# Designing a minibinder for AP complex subunit sigma

The target was AP complex subunit sigma from Arthropoda.

Target sequence: MMQFMLLFSRQGKLRLQKWYVAHPDKLKKKITRELITTILARKPKMSSFLEWKDVKVVYKRYASLYFCCAIEQNDNELLTLEIIHRYVELLDKYFGSVCELDIIFNYEKAYFILDELLVGGEIQETSKKNVLKAIAAQDLLQEVSYGDVPIEL

Starting minibinder: GLSSEINVELTPKEEAMLKRILEAAAAGDRAALRRALEAVIRAGGETRYRVLEALKQIMKNNIRDAFGIELSPENMELILDVAYEINQ

Predicted complex (target, then binder):
């Protein structure tokens, strides 16, 4: 199962994190810092796959953002890379050429989109159409909850 | 004007809010930048959406002359840093 996903900038600044395993916050910060440093030290053309400590790491850069997943040794690296690509496609569709600013100001939506793909580190939904439908339904529910103040996309 | 370049129509108040963000970033003034970004967040609703969308378009399209204000890559990174600090 997937252990965690990180989004971070080319400058090594964390933008989003999702953990599917329990760790104390101090350990999460240490793992995050060490892994980001390791990935950013690699040459841009090196493999998207990395053996790191007791996990396999799958990462990919899209514009200014790095997407990074840690998976167990028996998990499928290629499937994990497909999940990263699908998440980027959904973010691009929702935000329009997703960038760091989108994630920073709309982190709750970024988490919602990720949670439509993965629950407990397991793949739930891979259909782009179905995920976009769930997002649209969630946006409508939030609009109703705020009464007469519409939330613009 | 700027609105024709970024496909976002801003009210004069919203333009002033955006201008304050760009001025503070260009000056490297973190405190002013934080205040300018917080004002947009407090406004909420359509104002928050339109101003942040305009800012996004400026940064994504590398528009360096908005309101006669030049932004370096370092100034743009400062905007991201301060925005992240606010949302922690």
């Amino acid at each position: 199962m997937m252990q965690f996903m990180l989004l971070f900038s080319r400058q090594g600044k964390l933008r989003l994190q999702k953990w599917y395993v329990a760790h104390p916050d101090k350990l999460k910060k240490k793992i995050t810092r060490e892994l980001i440093t390791t990935i950013l030290a690699r040459k841009p053309k090196m493999s998207s796959f990395l053996e790191w400590k007791d996990v396999k790491v799958v990462y990919k850069r899209y514009a200014s953002l790095y997407f990074c997943c840690a998976i167990e040794q028996n998990d499928n690296e290629l499937l994990t890379l497909e999940i990263i690509h699908r998440y980027v496609e959904l973010l691009d569709k929702y935000f329009g050429s997703v960038c760091e600013l989108d994630i920073i100001f709309n982190y709750e939506k970024a988490y919602f989109i990720l949670d439509e793909l993965l629950v407990g580190g397991e793949i739930q939904e891979t259909s782009k159409k179905n995920v976009l439908k769930a997002i649209a339904a969630q946006d409508l529910l939030q609009e109703v909850s705020y009464g007469d103040v519409p939330i613009e996309l | 004007g700027l609105s024709s370049e970024i496909n976002v129509e801003l009210t004069p108040k919203e333009e002033a809010m955006l201008k304050r963000i760009l001025e503070a970033a260009a000056a490297g003034d973190r405190a002013a930048l934080r205040r300018a970004l917080e004002a947009v967040i407090r406004a909420g609703g359509e104002t928050r959406y339109r101003v942040l969308e305009a800012l996004k378009q400026i940064m994504k399209n590398n528009i360096r002359d908005a309101f006669g204000i030049e932004l370096s890559p370092e100034n743009m990174e400062l905007i991201l840093d301060v925005a992240y600090e606010i949302n922690q």

Nothing was measured in a lab: every structure and outcome here is a computational prediction.

## I69V

The predicted change in binding for I69V was an increase. Position 69 lay in a binder loop, and neither isoleucine nor the smaller valine made steady contact with the target, so the contacts did not explain the gain. The I69V variant became the working design.

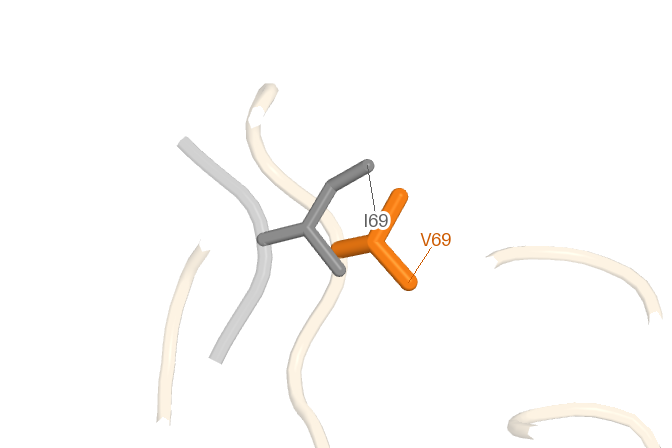
I69V, with the old side chain in gray and the new one in orange; target residues, blue in other close-ups, are too distant to be drawn. Here and below, any dashes link polar atoms that lie close in one sampled model; the discussion ignores those that don't recur across predictions.

## E77F

E77F seemed to diminish predicted affinity. In the binder's fourth helix, E77 had rested against target Q11 and formed a salt bridge with target R15. Phenylalanine still reached Q11 but had no charge to offer the arginine, which probably accounted for the loss. The working design kept its glutamate.

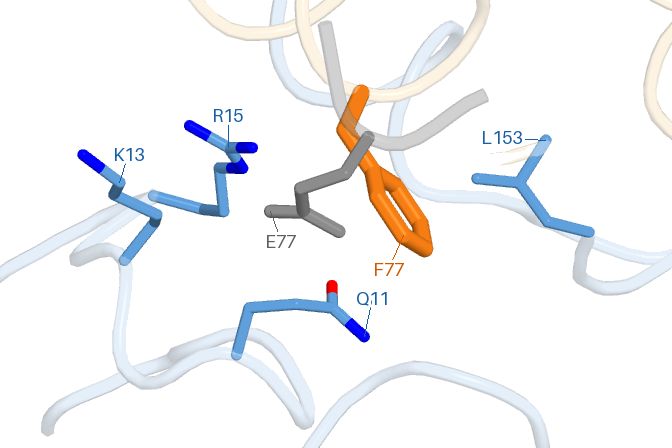
E77F beside target residues Q11, K13, R15 and L153.

## E77L

The binder with E77L was predicted to underperform the working design. Leucine also kept the contact with target Q11 and gave up the salt bridge to R15, and a new hydrogen bond from binder K60 to target S97 did not make up for it. With two differently shaped hydrophobic residues falling short, the missing charge was the likely cause. The replacement was dropped.

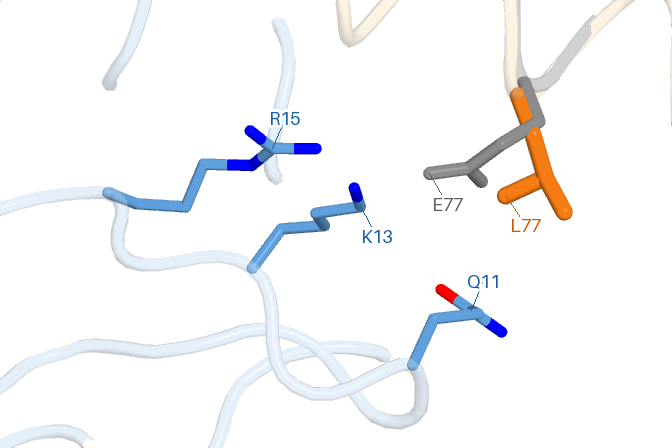
E77L beside target residues Q11, K13 and R15.

## L52M/K60M/L80Y/D81W

As a result of L52M/K60M/L80Y/D81W, predicted affinity fell sharply. The binder could no longer be placed on the target with confidence, leaving only the old contacts as clues.

In the third helix, L52 had packed against target F105, while K60 lay against target C99 and hydrogen-bonded to the backbone of S97. In the fourth, L80 had nestled among target E100, L101 and I104, and D81 had paired with target K13. Losing polar bonds while adding bulky rings may have spoiled the fit, but no single replacement could be blamed. None was kept.

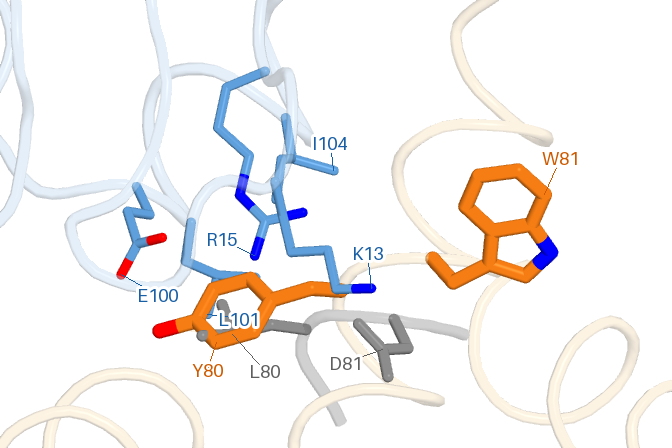
L80Y and D81W with target residues K13, R15, E100, L101 and I104.

## L52M

The L52M variant showed reduced binding in the prediction. Methionine preserved leucine's contact with target F105 and also reached L101, so touching more of the target was not enough. One possibility is that the flexible chain cost more to hold in place than its extra packing returned. The working design retained leucine.

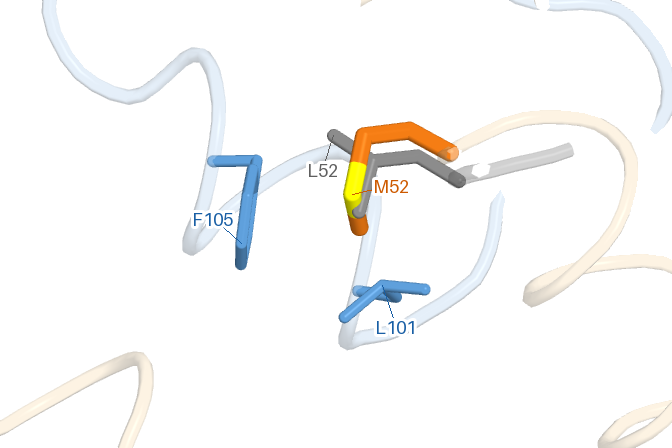
L52M with target residues L101 and F105.

## K56R

The predicted affinity conferred by K56R trailed that of the working design by a wide margin. From the third helix, K56 had hydrogen-bonded to the backbone of target F95, G96 and S97, packed against C99 and D102, and formed a salt bridge with D102.

Arginine kept all of this except the packing on C99, a modest difference for so large a drop. Its broad, flat charged group may have suited the site less well than lysine's compact tip. Lysine stayed.

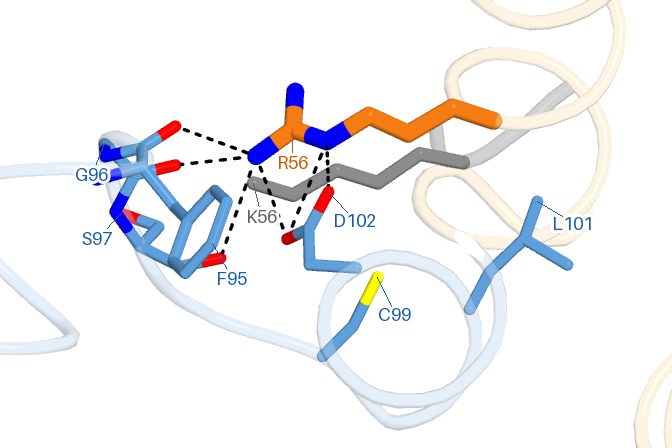
K56R among target residues F95, G96, S97, C99, L101 and D102.

## L37A/R48Y/K56L/A83V

For L37A/R48Y/K56L/A83V, the computed change in binding was a large decrease, and no reliable bound arrangement emerged. Three of the original residues had surrounded target F105: L37 grazed it from the second helix, R48 hydrogen-bonded to its backbone from the third, and A83 packed against it from the fourth.

Leucine at binder position 56 could supply neither lysine's hydrogen bonds nor its salt bridge. That was a plausible contributor, though inseparable here from the changes around F105. The set was discarded.

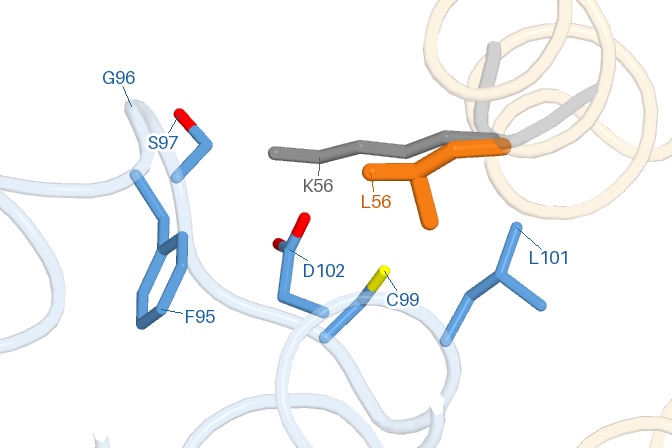
K56L laid onto the earlier design's pose, with target residues F95, G96, S97, C99, L101 and D102.

## D81G

D81G appeared to weaken predicted affinity greatly. Aspartate in the fourth helix had formed a salt bridge with target K13, whereas glycine made no lasting contact. Glycine also tends to destabilize helices, so it may have both removed a charge pair and loosened the support for neighboring contacts. D81 was retained.

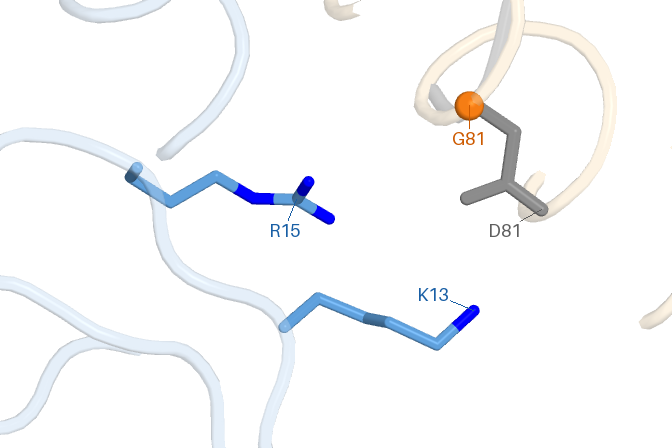
D81G opposite target residues K13 and R15.

## I41V/R48M/L52Y/N87A

The binder with I41V/R48M/L52Y/N87A was predicted to fall far short of the working design, and its position on the target became uncertain. Binder I41, in the second helix, and L52 had both packed against target F105, while R48 bonded to that residue's backbone. N87, in the fourth helix, had touched target Y107.

Methionine could not reproduce arginine's hydrogen bond, and valine and alanine offered less surface for packing. The grip around F105 may have suffered, although the individual effects were unresolved. None of the four was carried forward.

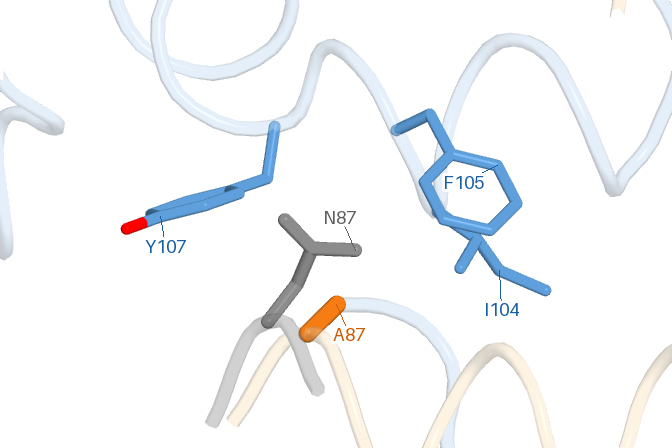
N87A near target residues I104, F105 and Y107.

## N87L

As a result of N87L, predicted affinity increased. Asparagine had touched only target Y107, but leucine packed against I104 and F105 as well. These target residues formed a hydrophobic patch, which a nonpolar side chain probably covered more favorably than a polar amide. N87L joined I69V in the working design.

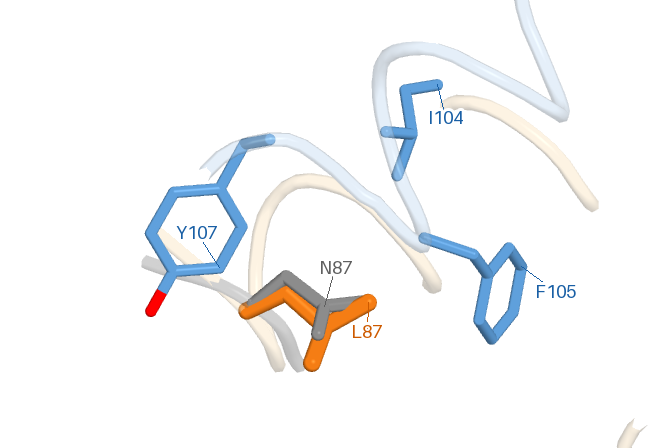
N87L near target residues I104, F105 and Y107.

## L52Y

The L52Y variant showed essentially unchanged predicted binding. Tyrosine kept the contact with target F105, added packing against L101 and D102, and hydrogen-bonded to D102 and N106, bonds that methionine had not made. Meanwhile, binder I41 and A83 lost their contacts with F105. The gains and losses may have canceled out, and the working design was left as it was.

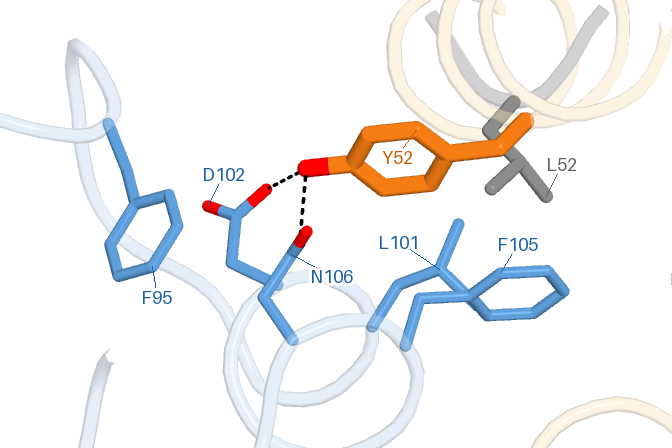
L52Y among target residues F95, L101, D102, F105 and N106.

## L55V/L80N/Y84W/L87Y

The affinity expected from L55V/L80N/Y84W/L87Y lagged far behind that of the working design, with no dependable model of the complex. In the third helix, L55 had touched target L101. Along the fourth, L80 had met target E100, L101 and I104; Y84 had lain against target L14, R15 and I104; and L87 had covered the patch around target F105.

The replacements shortened one leucine, made another polar and enlarged the other two side chains. Together they probably disrupted a largely hydrophobic face, and all were rejected.

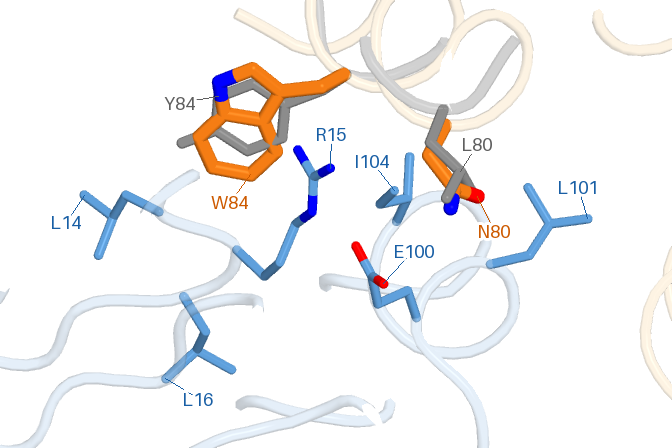
L80N and Y84W with target residues L14, R15, L16, E100, L101 and I104.

## R48F/K56N/A83Y/Y84A

The predicted effect of R48F/K56N/A83Y/Y84A was a steep decrease in binding. The new contacts could not be read because the binder had no trustworthy placement.

Phenylalanine could not make binder R48's hydrogen bond to target F105, and asparagine lacked the reach and charge that K56 had used to engage target D102. Tyrosine put a large ring where A83 had fitted against F105, while Y84A removed the ring that had rested on target L14, R15 and I104. Any of these could have contributed, and the set was not adopted.

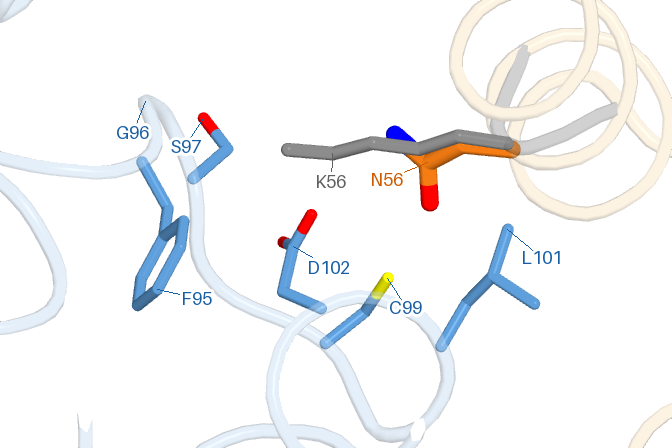
K56N laid onto the earlier design's pose, with target residues F95, G96, S97, C99, L101 and D102.

## K56M

K56M seemed to reduce predicted affinity drastically, and by itself left the binding arrangement uncertain. Methionine resembles lysine in being long and unbranched, but it lacks the charged amino group that had bonded to the backbone of target F95 and G96 and paired with D102. Taken with K56R, this suggested that the site needed both a positive charge and lysine's particular shape. K56 remained.

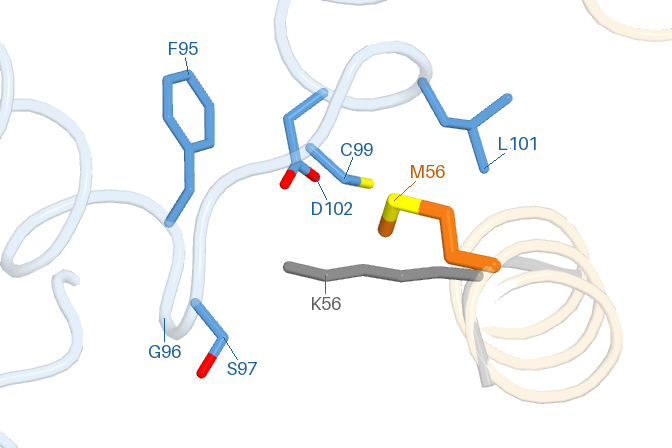
K56M laid onto the earlier design's pose, with target residues F95, G96, S97, C99, L101 and D102.

## N61R

The binder with N61R roughly matched the working design in predicted binding. Neither residue at this third-helix position made steady contact with the target. Elsewhere, binder D81 gained packing against target K13, with no evident benefit. The replacement was not kept.

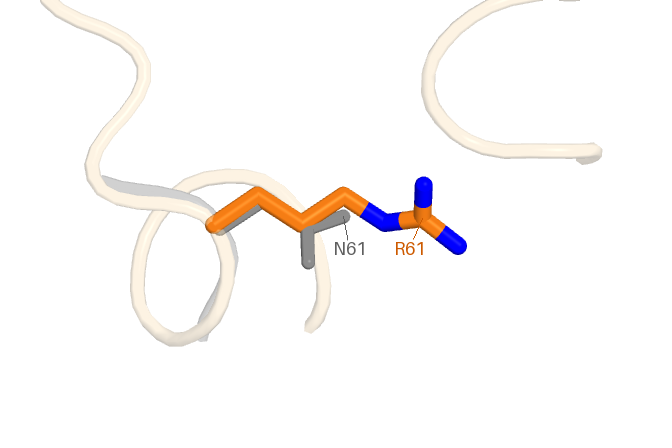
N61R, with no target residue near enough to be drawn.

## E38A/L52Y/E53L/A66V

With E38A/L52Y/E53L/A66V, predicted affinity rose. Of the four binder positions, only 52 touched the target consistently. Where leucine had met only target F105, tyrosine again packed against L101, D102 and F105 and hydrogen-bonded to D102 and N106. Positions 38, 53 and 66 lay in the second helix, the third helix and a loop, respectively.

Elsewhere, binder M59 gained contact with target L101, and K60 with target S97 and C99, while A83 lost its contact with F105. Since L52Y alone had been about neutral, the other replacements presumably helped, perhaps by adjusting how the helices sat, but none could be singled out. All four entered the working design.

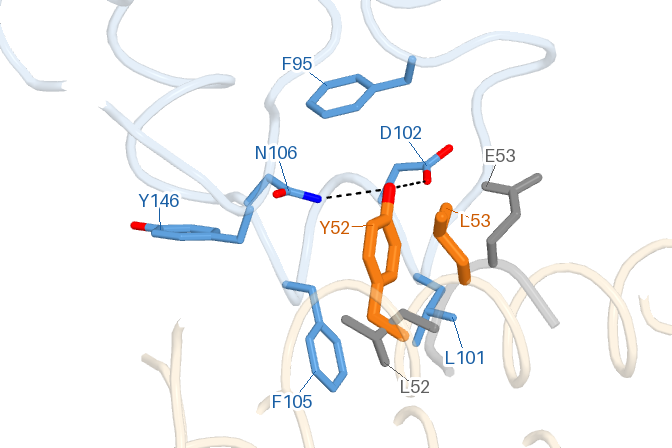
L52Y and E53L with target residues F95, L101, D102, F105, N106 and Y146.

## The final design: E38A/L52Y/E53L/A66V/I69V/N87L

The best design overall carried these six replacements. It was predicted to bind far better than the starting minibinder, and its interface was modelled with confidence.

Final sequence: GLSSEINVELTPKEEAMLKRILEAAAAGDRAALRRALAAVIRAGGETRYRVYLALKQIMKNNIRDVFGVELSPENMELILDVAYEILQ

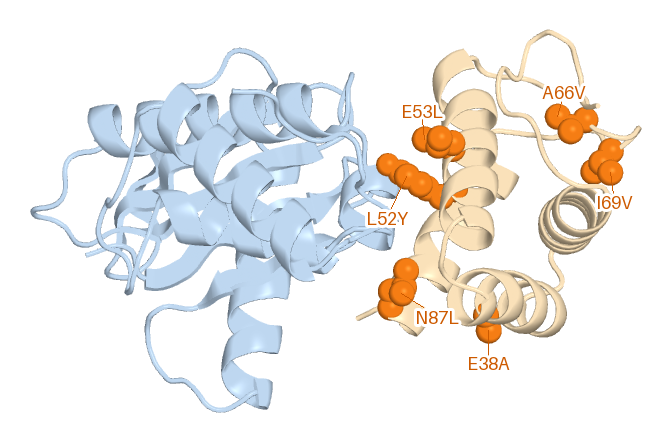
The final complex, with the target in pale blue, the binder in pale orange and the side chains that differ from the start as orange spheres.

## What this target wants from a binder

The predictions favored an interface carried by the binder's third and fourth helices. The clearest preference was for lysine at position 56, bonding to the backbone of target F95 and G96 and pairing with D102. Binder R48 and K60 added hydrogen bonds to the target backbone, though neither was tested alone.

Against target L101, I104, F105 and Y107, the predictions favored hydrophobic packing. Leucine at binder position 87 helped on its own, and M59, L80 and Y84 completed that face. Position 52 accepted leucine or tyrosine, with tyrosine coming out ahead only alongside other replacements.

Near target K13 and R15, acidic side chains were favored at binder positions 77 and 81. In the final model D81 formed the salt bridges to both, while E77 rested against target Q11, close to the like-charged E100.

The changes to avoid, according to the predictions, were arginine or methionine at binder position 56, glycine at 81, hydrophobic residues at 77 and methionine at 52. Every design that replaced several contacting residues at once also fared far worse. The predicted gains came with the existing charged contact residues left in place.